Side-chain preferences of a minibinder against an acyl carrier protein

The target is an acyl carrier protein from Alphaproteobacteria: MTLEEKVFAAFQETFDLAEGTDRGTLVYREFPDWNSIGHMTLVAALETHFDAMLEANDILAMSSFQKAVEIMAKYDVH

The starting binder is a helical miniprotein of 75 residues: FSRARHLFLRILRRLIRQLRELVRAGLAKEEETRELHALLKDFVDDVKAKGWDKKDKGAGKAIKEFEEVDAEYNA

Structure prediction before any mutation:
Amino acid sequence: MTLEEKVFAAFQETFDLAEGTDRGTLVYREFPDWNSIGHMTLVAALETHFDAMLEANDILAMSSFQKAVEIMAKYDVH
Amino acid sequence: FSRARHLFLRILRRLIRQLRELVRAGLAKEEETRELHALLKDFVDDVKAKGWDKKDKGAGKAIKEFEEVDAEYNA
């Protein structure tokens, strides 16, 4: 599974995304239900999928799907 | 009680503790610390808006902990 696919799986789990969801619309506070509660739920899903504990600065910077992929690269040790 | 709420609170409390450490290390003025404070304030406001602080003792404790750290941050 590619890095992008693994990250998207966490987004799908968190936000119950439709298959055809435009990933460019996945932006913090713009996408429906991606509020602070949704954000922490997403972080928990990412930590589970990557078997990692995200640093605070990475959680802060994760403002979009593209940023999430960029950030999670350092946690993708397989 | 929701599993999502348990996971949310775990992350929230971890970040609150990290903010406290940064403030006590004298780093309150650093951009990262200011951003973490703003994020946590937003989280706490959302928790209160949902009424979770009244429905969950863990949420109530987290908010009290944040308020103590917030006071230190603003001092």
């Amino acid at each position: 599974m590619t890095l992008e696919e693994k990250v998207f799986a966490a987004f799908q789990e968190t936000f119950d995304l439709a298959e055809g969801t435009d990933r460019g619309t996945l932006v913090y506070r713009e996408f429906p239900d991606w509020n602070s509660i949704g954000h922490m739920t997403l972080v928990a899903a990412l930590e589970t999928h990557f078997d990692a504990m995200l640093e605070a600065n990475d959680i802060l910077a994760m403002s979009s799907f593209q940023k999430a992929v960029e950030i999670m690269a350092k946690y993708d040790v397989h | 009680f929701s599993r999502a709420r348990h996971l949310f609170l775990r992350i929230l409390r971890r970040l609150i503790r990290q903010l406290r450490e940064l403030v006590r290390a004298g780093l309150a003025k650093e951009e990262e610390t200011r951003e973490l404070h703003a994020l946590l304030k937003d989280f706490v406001d959302d928790v209160k808006a949902k009424g979770w602080d009244k429905k969950d003792k863990g949420a109530g404790k987290a908010i009290k902990e944040f308020e103590e750290v917030d006071a230190e941050y603003n001092a």

The site is mostly helical. The target's Ile37, Met40, Val43, Ala44, Ile59 and Leu60 form a hydrophobic surface, accompanied by polar Ser36 and Asn57 and charged Arg29 and Glu47. The binder covers it with helices 1 and 2. All structures and effects on binding here are computed, so they are plausible estimates and not measurements. Each mutant is compared with the baseline, the best design up to that point.

1. F43T, in helix 2, is expected to enhance affinity greatly. Threonine lies against the target's Ser36 and Met40, as phenylalanine does, and the binder's Val47 now reaches target Ile37. Removing the bulky ring may let the helix settle more comfortably on the site. This mutant becomes the baseline.

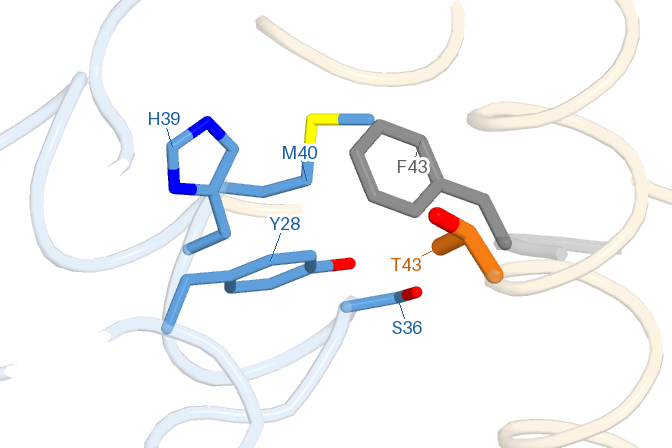
F43T with target Tyr28, Ser36, His39 and Met40; in close-ups the old side chain is gray, the new one orange and the target's residues blue. Each close-up shows one of several predicted models, with close polar atoms joined by dashes; the text follows the consensus of the predictions, so the two can differ.

2. I11L, in helix 1, brings a large predicted gain. Both isomers touch target Met40, Val43 and Ala44. Elsewhere, binder Leu12 gains contact with Met40, while binder Glu32 loses a hydrogen bond to target Asn57, and binder Thr43 and Val47 draw away from target Ser36 and Ile37, respectively. The contacts alone do not explain the gain, but leucine branches farther from the backbone and may suit both the helix and this surface better. The swap is kept.

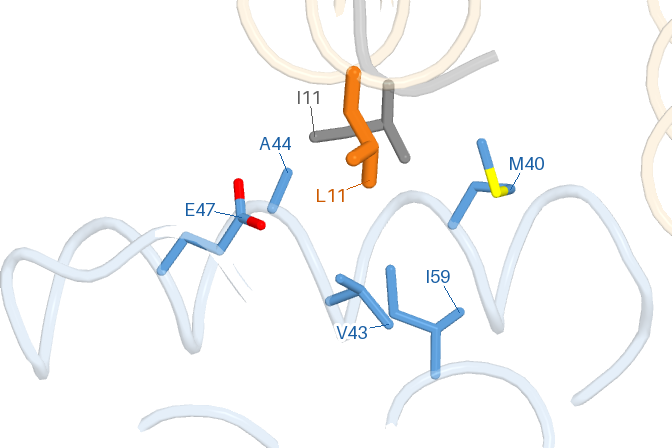
I11L with target Met40, Val43, Ala44, Glu47 and Ile59.

3. L11F is expected to reduce affinity sharply. The ring keeps target Met40 and Val43 but trades Ala44 for Glu47 and Ile59. Binder Leu12 leaves Met40, and binder Arg14 loses its hydrogen bond to the backbone of target Leu54. Phenylalanine seems too bulky to fit without disturbing its neighbours, and leucine stays.

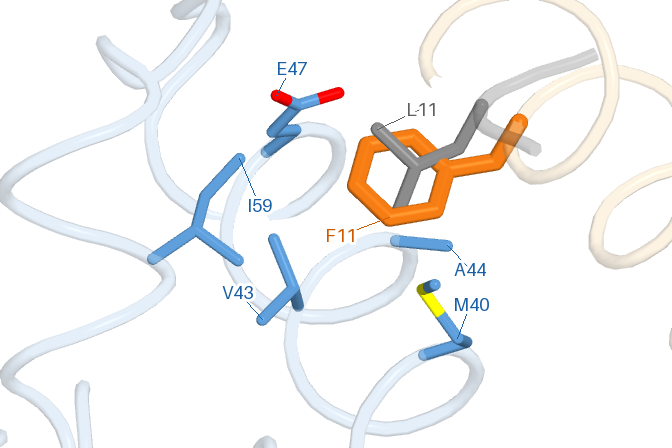
L11F with target Met40, Val43, Ala44, Glu47 and Ile59.

4. E32K, in helix 2, leaves predicted affinity about the same. Glutamate rests against target Asn57, whereas lysine only grazes Asn57 and Leu60. Charge appears to matter little at this edge of the interface, and the swap is not kept.

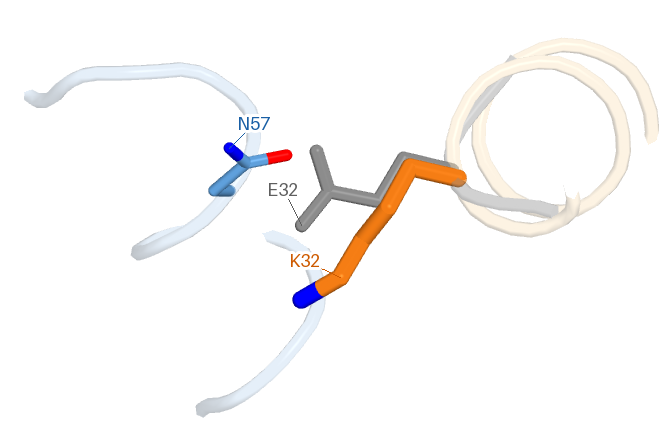
E32K beside target Asn57.

5. For L39D, in helix 2, the prediction is a large loss. Leucine spans target Ser36, His39, Met40 and Leu60, but aspartate retains only Leu60, and binder Leu12 also loses Met40. A short, charged side chain probably leaves this largely nonpolar patch unfilled and is costly to shield from water. Leucine remains.

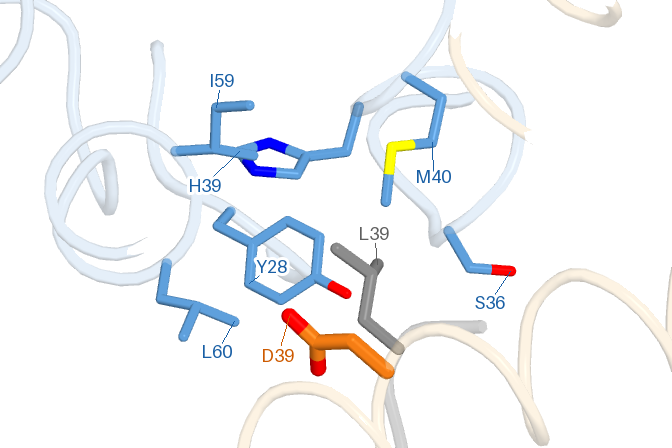
L39D with target Ser36, His39, Met40 and Leu60.

6. E30L, in a binder loop, is predicted to be neutral. Neither side chain makes lasting contact with the target, so the added hydrophobic group presumably has nothing there to cover. The baseline is unchanged.

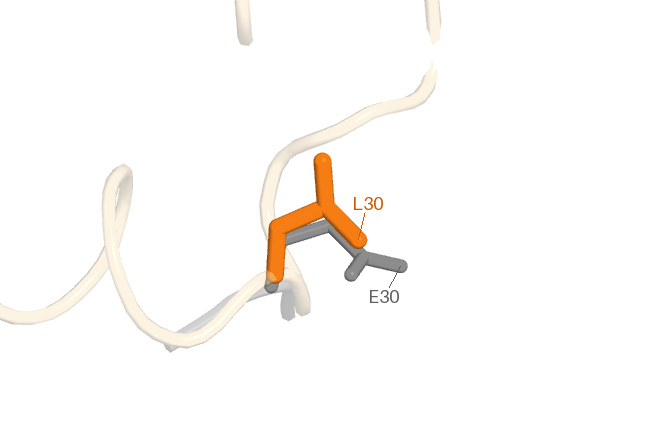
E30L, with no target residue near enough to draw.

7. F8M, in helix 1, yields a predicted gain. Phenylalanine sits on target Ile37 and Met40, while methionine sits on Met40 and Thr41, and binder Thr43 picks up contact with Met40. A flexible, nonpolar chain may follow this surface better than a rigid ring. The swap joins F43T and I11L in the baseline.

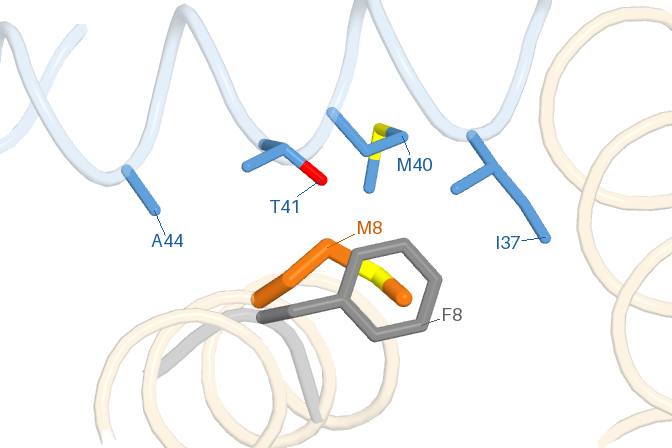
F8M with target Ile37, Met40, Thr41 and Ala44.

8. With D42E, in helix 2, expected affinity hardly moves. Either acid forms a salt bridge with target Arg29. The longer glutamate also touches target Ser36, to which binder Asp46 gains a hydrogen bond, but these additions bring no evident benefit. Aspartate is retained.

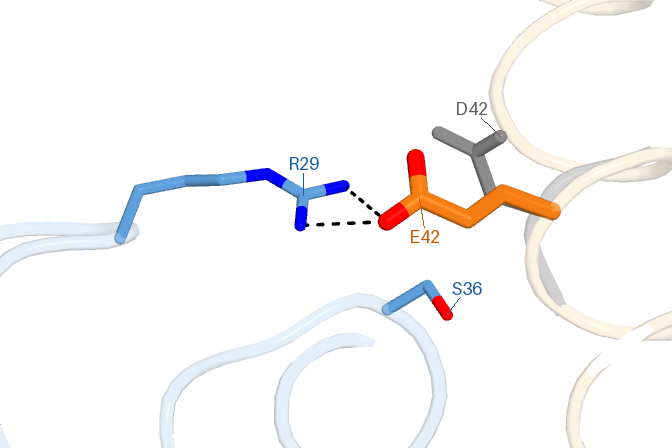
D42E with target Arg29 and Ser36.

9. V47W, in helix 2, carries a large predicted loss. Valine only brushes target Ile37, and tryptophan finds no stable partner on the target. Although binder Asp42 gains packing and a hydrogen bond with target Ser36, binder Met8, Leu39 and Lys50 lose target Thr41, Leu60 and Ile37, respectively. Such scattered losses suggest that the large ring shifts how the helices sit. The swap is dropped.

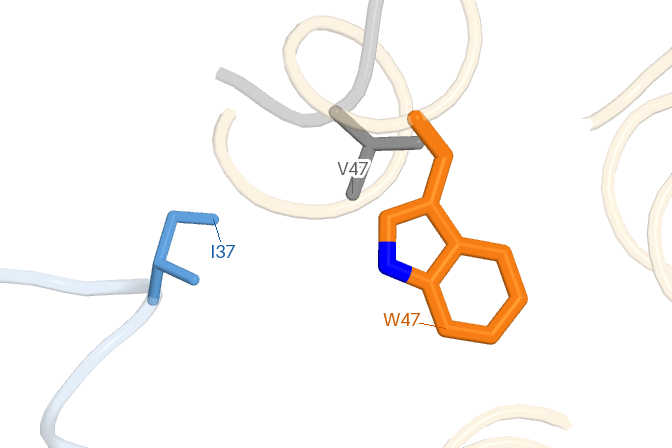
V47W beside target Ile37.

10. R3P, at the start of helix 1, makes no appreciable difference to predicted affinity. Arginine's faint contact with target Thr48 disappears. Proline usually disrupts helices but is often tolerated in the first turn, which may apply here. The baseline stands.

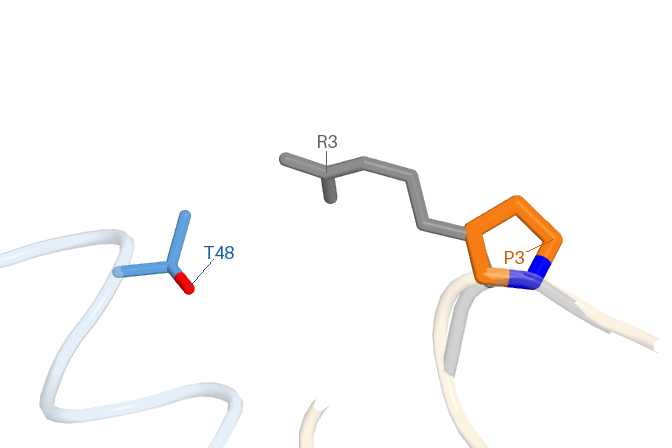
R3P beside target Thr48.

11. L11K is expected to reduce affinity. Lysine keeps target Met40 and Val43, loses Ala44, and forms a salt bridge with Glu47 and a hydrogen bond to the Leu54 backbone. Binder Arg14 loses those same polar interactions, and binder Leu12 loses Met40. Lysine thus seems merely to take over its neighbour's partners at the expense of hydrophobic packing. Leucine stays.

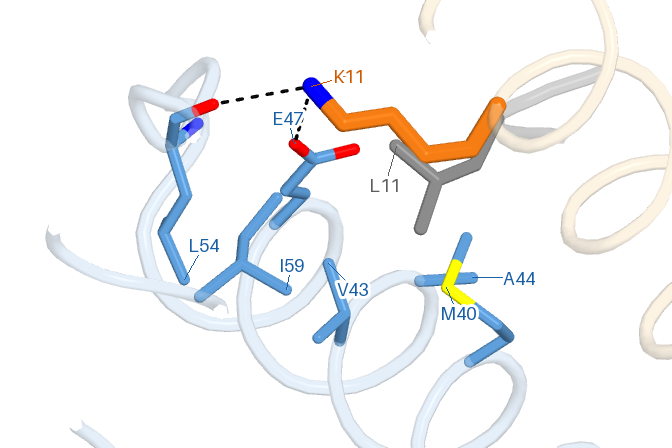
L11K with target Met40, Val43, Ala44, Glu47 and Leu54.

12. D46N, in helix 2, is predicted to bind about as well as the baseline. Both side chains lie against target Ile37, and binder Asp42 gains packing and a hydrogen bond with target Ser36. The charge at position 46 appears dispensable, though the swap is not carried forward.

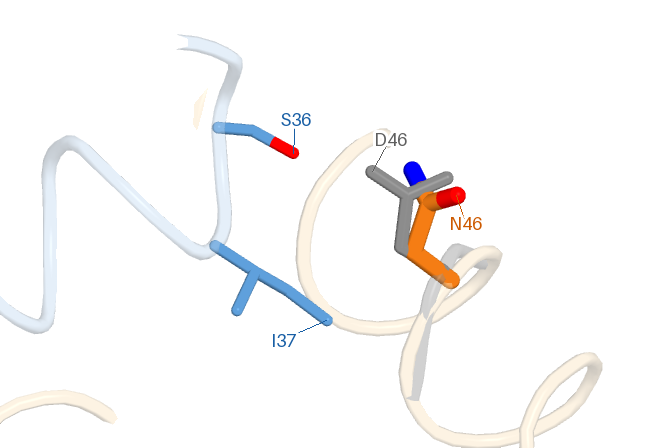
D46N with target Ser36 and Ile37.

13. I63V, in helix 3, has essentially no predicted effect. Neither residue steadily engages the target, and the binder appears to tolerate the slightly smaller side chain. Isoleucine is retained.

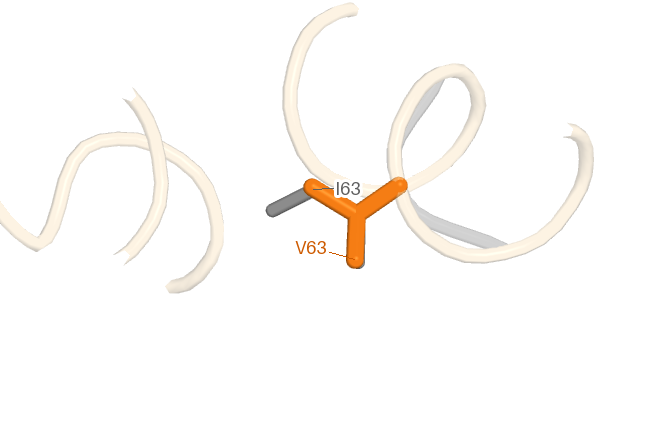
I63V, with no target residue within drawing range.

14. After L7T, in helix 1, expected affinity stays level. Leucine and threonine both merely skim target Ala44 and Thr48, probably too lightly for the added polarity to matter. The baseline keeps leucine.

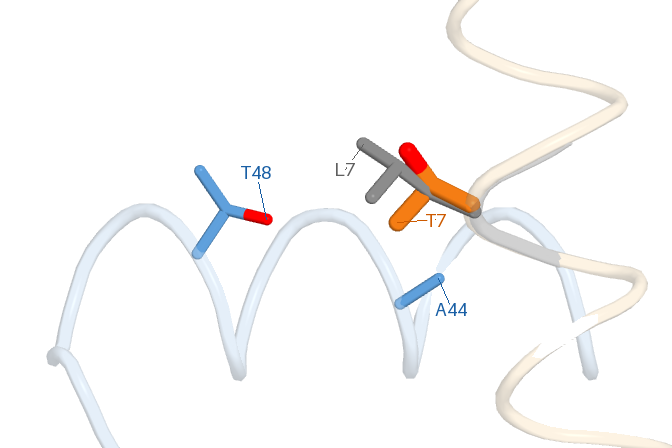
L7T with target Ala44 and Thr48.

15. E32H gives neither a gain nor a loss in predicted affinity. In the current baseline, glutamate lies just within reach of target Asn57 and Leu60, while histidine settles against Asn57. Closer contact with this polar residue apparently adds little, and the swap is set aside.

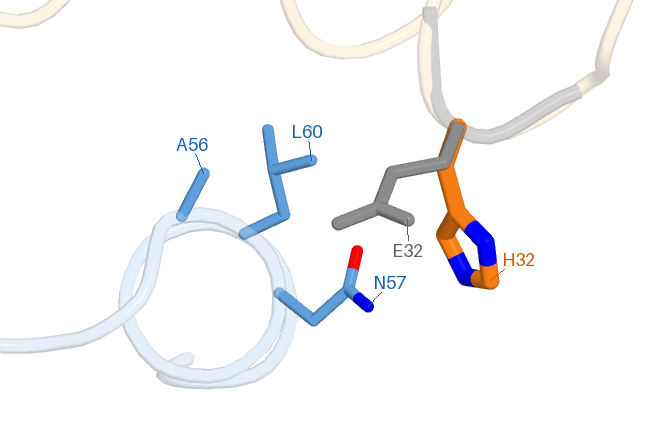
E32H with target Ala56, Asn57 and Leu60.

16. V47N results in a predicted loss. Both residues make only glancing contact with target Ile37, so the contacts offer no explanation. Taken with V47W, the result suggests that a compact, nonpolar residue here supports the binder's own packing. Valine remains.

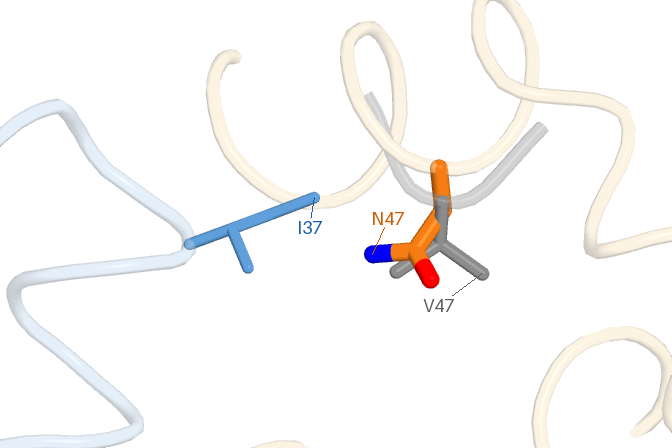
V47N beside target Ile37.

17. Q18L, in helix 1, is expected to leave affinity much as it is. Like glutamine, leucine scarcely reaches target Ala56, so it probably buries little extra surface. Glutamine is kept.

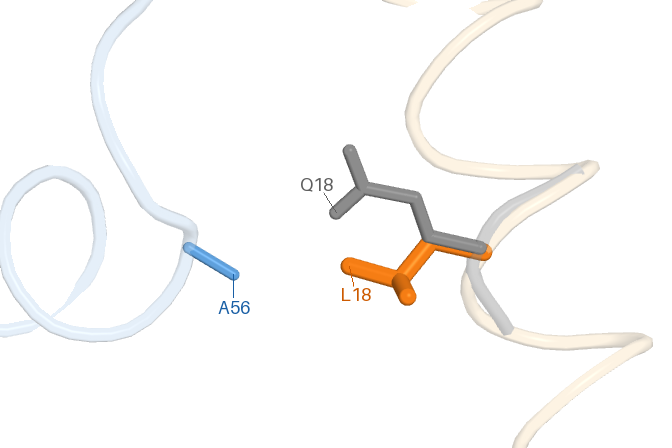
Q18L beside target Ala56.

18. E32S is neutral in the prediction. Serine has the same marginal contact with target Asn57 and Leu60 as glutamate. Together with the lysine and histidine mutants, this suggests a position largely indifferent to size and charge. The baseline is unchanged.

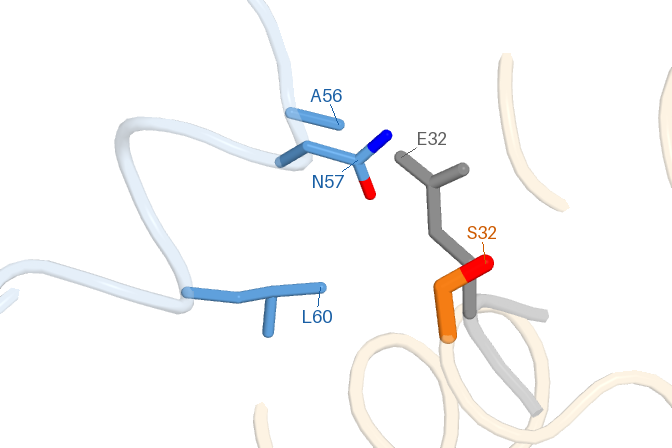
E32S with target Ala56, Asn57 and Leu60.

The best design combines F43T, I11L and F8M, with a confidently modelled interface and a large predicted gain in affinity over the start: FSRARHLMLRLLRRLIRQLRELVRAGLAKEEETRELHALLKDTVDDVKAKGWDKKDKGAGKAIKEFEEVDAEYNA

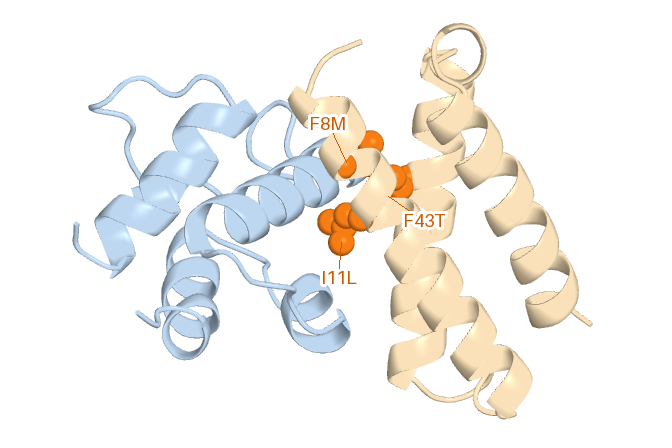
The whole final complex, with the target pale blue, the binder pale orange and the side chains changed by F8M, I11L and F43T as orange spheres.

For this target, the predictions favor a binder that surrounds Met40 with mostly nonpolar, nonaromatic side chains, here Met8, Leu11, Leu12, Leu15, Leu39 and Thr43. Among the residues tried, they prefer flexible methionine at binder position 8, small threonine at 43, and leucine at both 11 and 39. Leu11 extends the packing to target Val43 and Ala44, and Leu39 to target Ser36, His39 and Leu60. Positions 12 and 15 are never varied, so their role rests on modelled contacts alone.

Around this core, the modelled interface pairs opposite charges. Binder Arg14 meets target Glu47 and also bonds to the Leu54 backbone, while either acid at binder position 42 meets target Arg29. Binder Glu35 covers target Leu60, and binder Asp46 and Lys50 cover target Ile37, with asparagine serving about as well at 46.

The predictions disfavor phenylalanine at binder positions 8, 11 and 43, isoleucine or lysine at 11, and aspartate at 39. They also favor keeping position 47 compact and nonpolar despite its slight contact with the target. The swaps tried at binder positions 3, 7, 18, 30, 32 and 63 change little, and the predicted gains all come from adjusting side-chain size and shape around the target's Met40.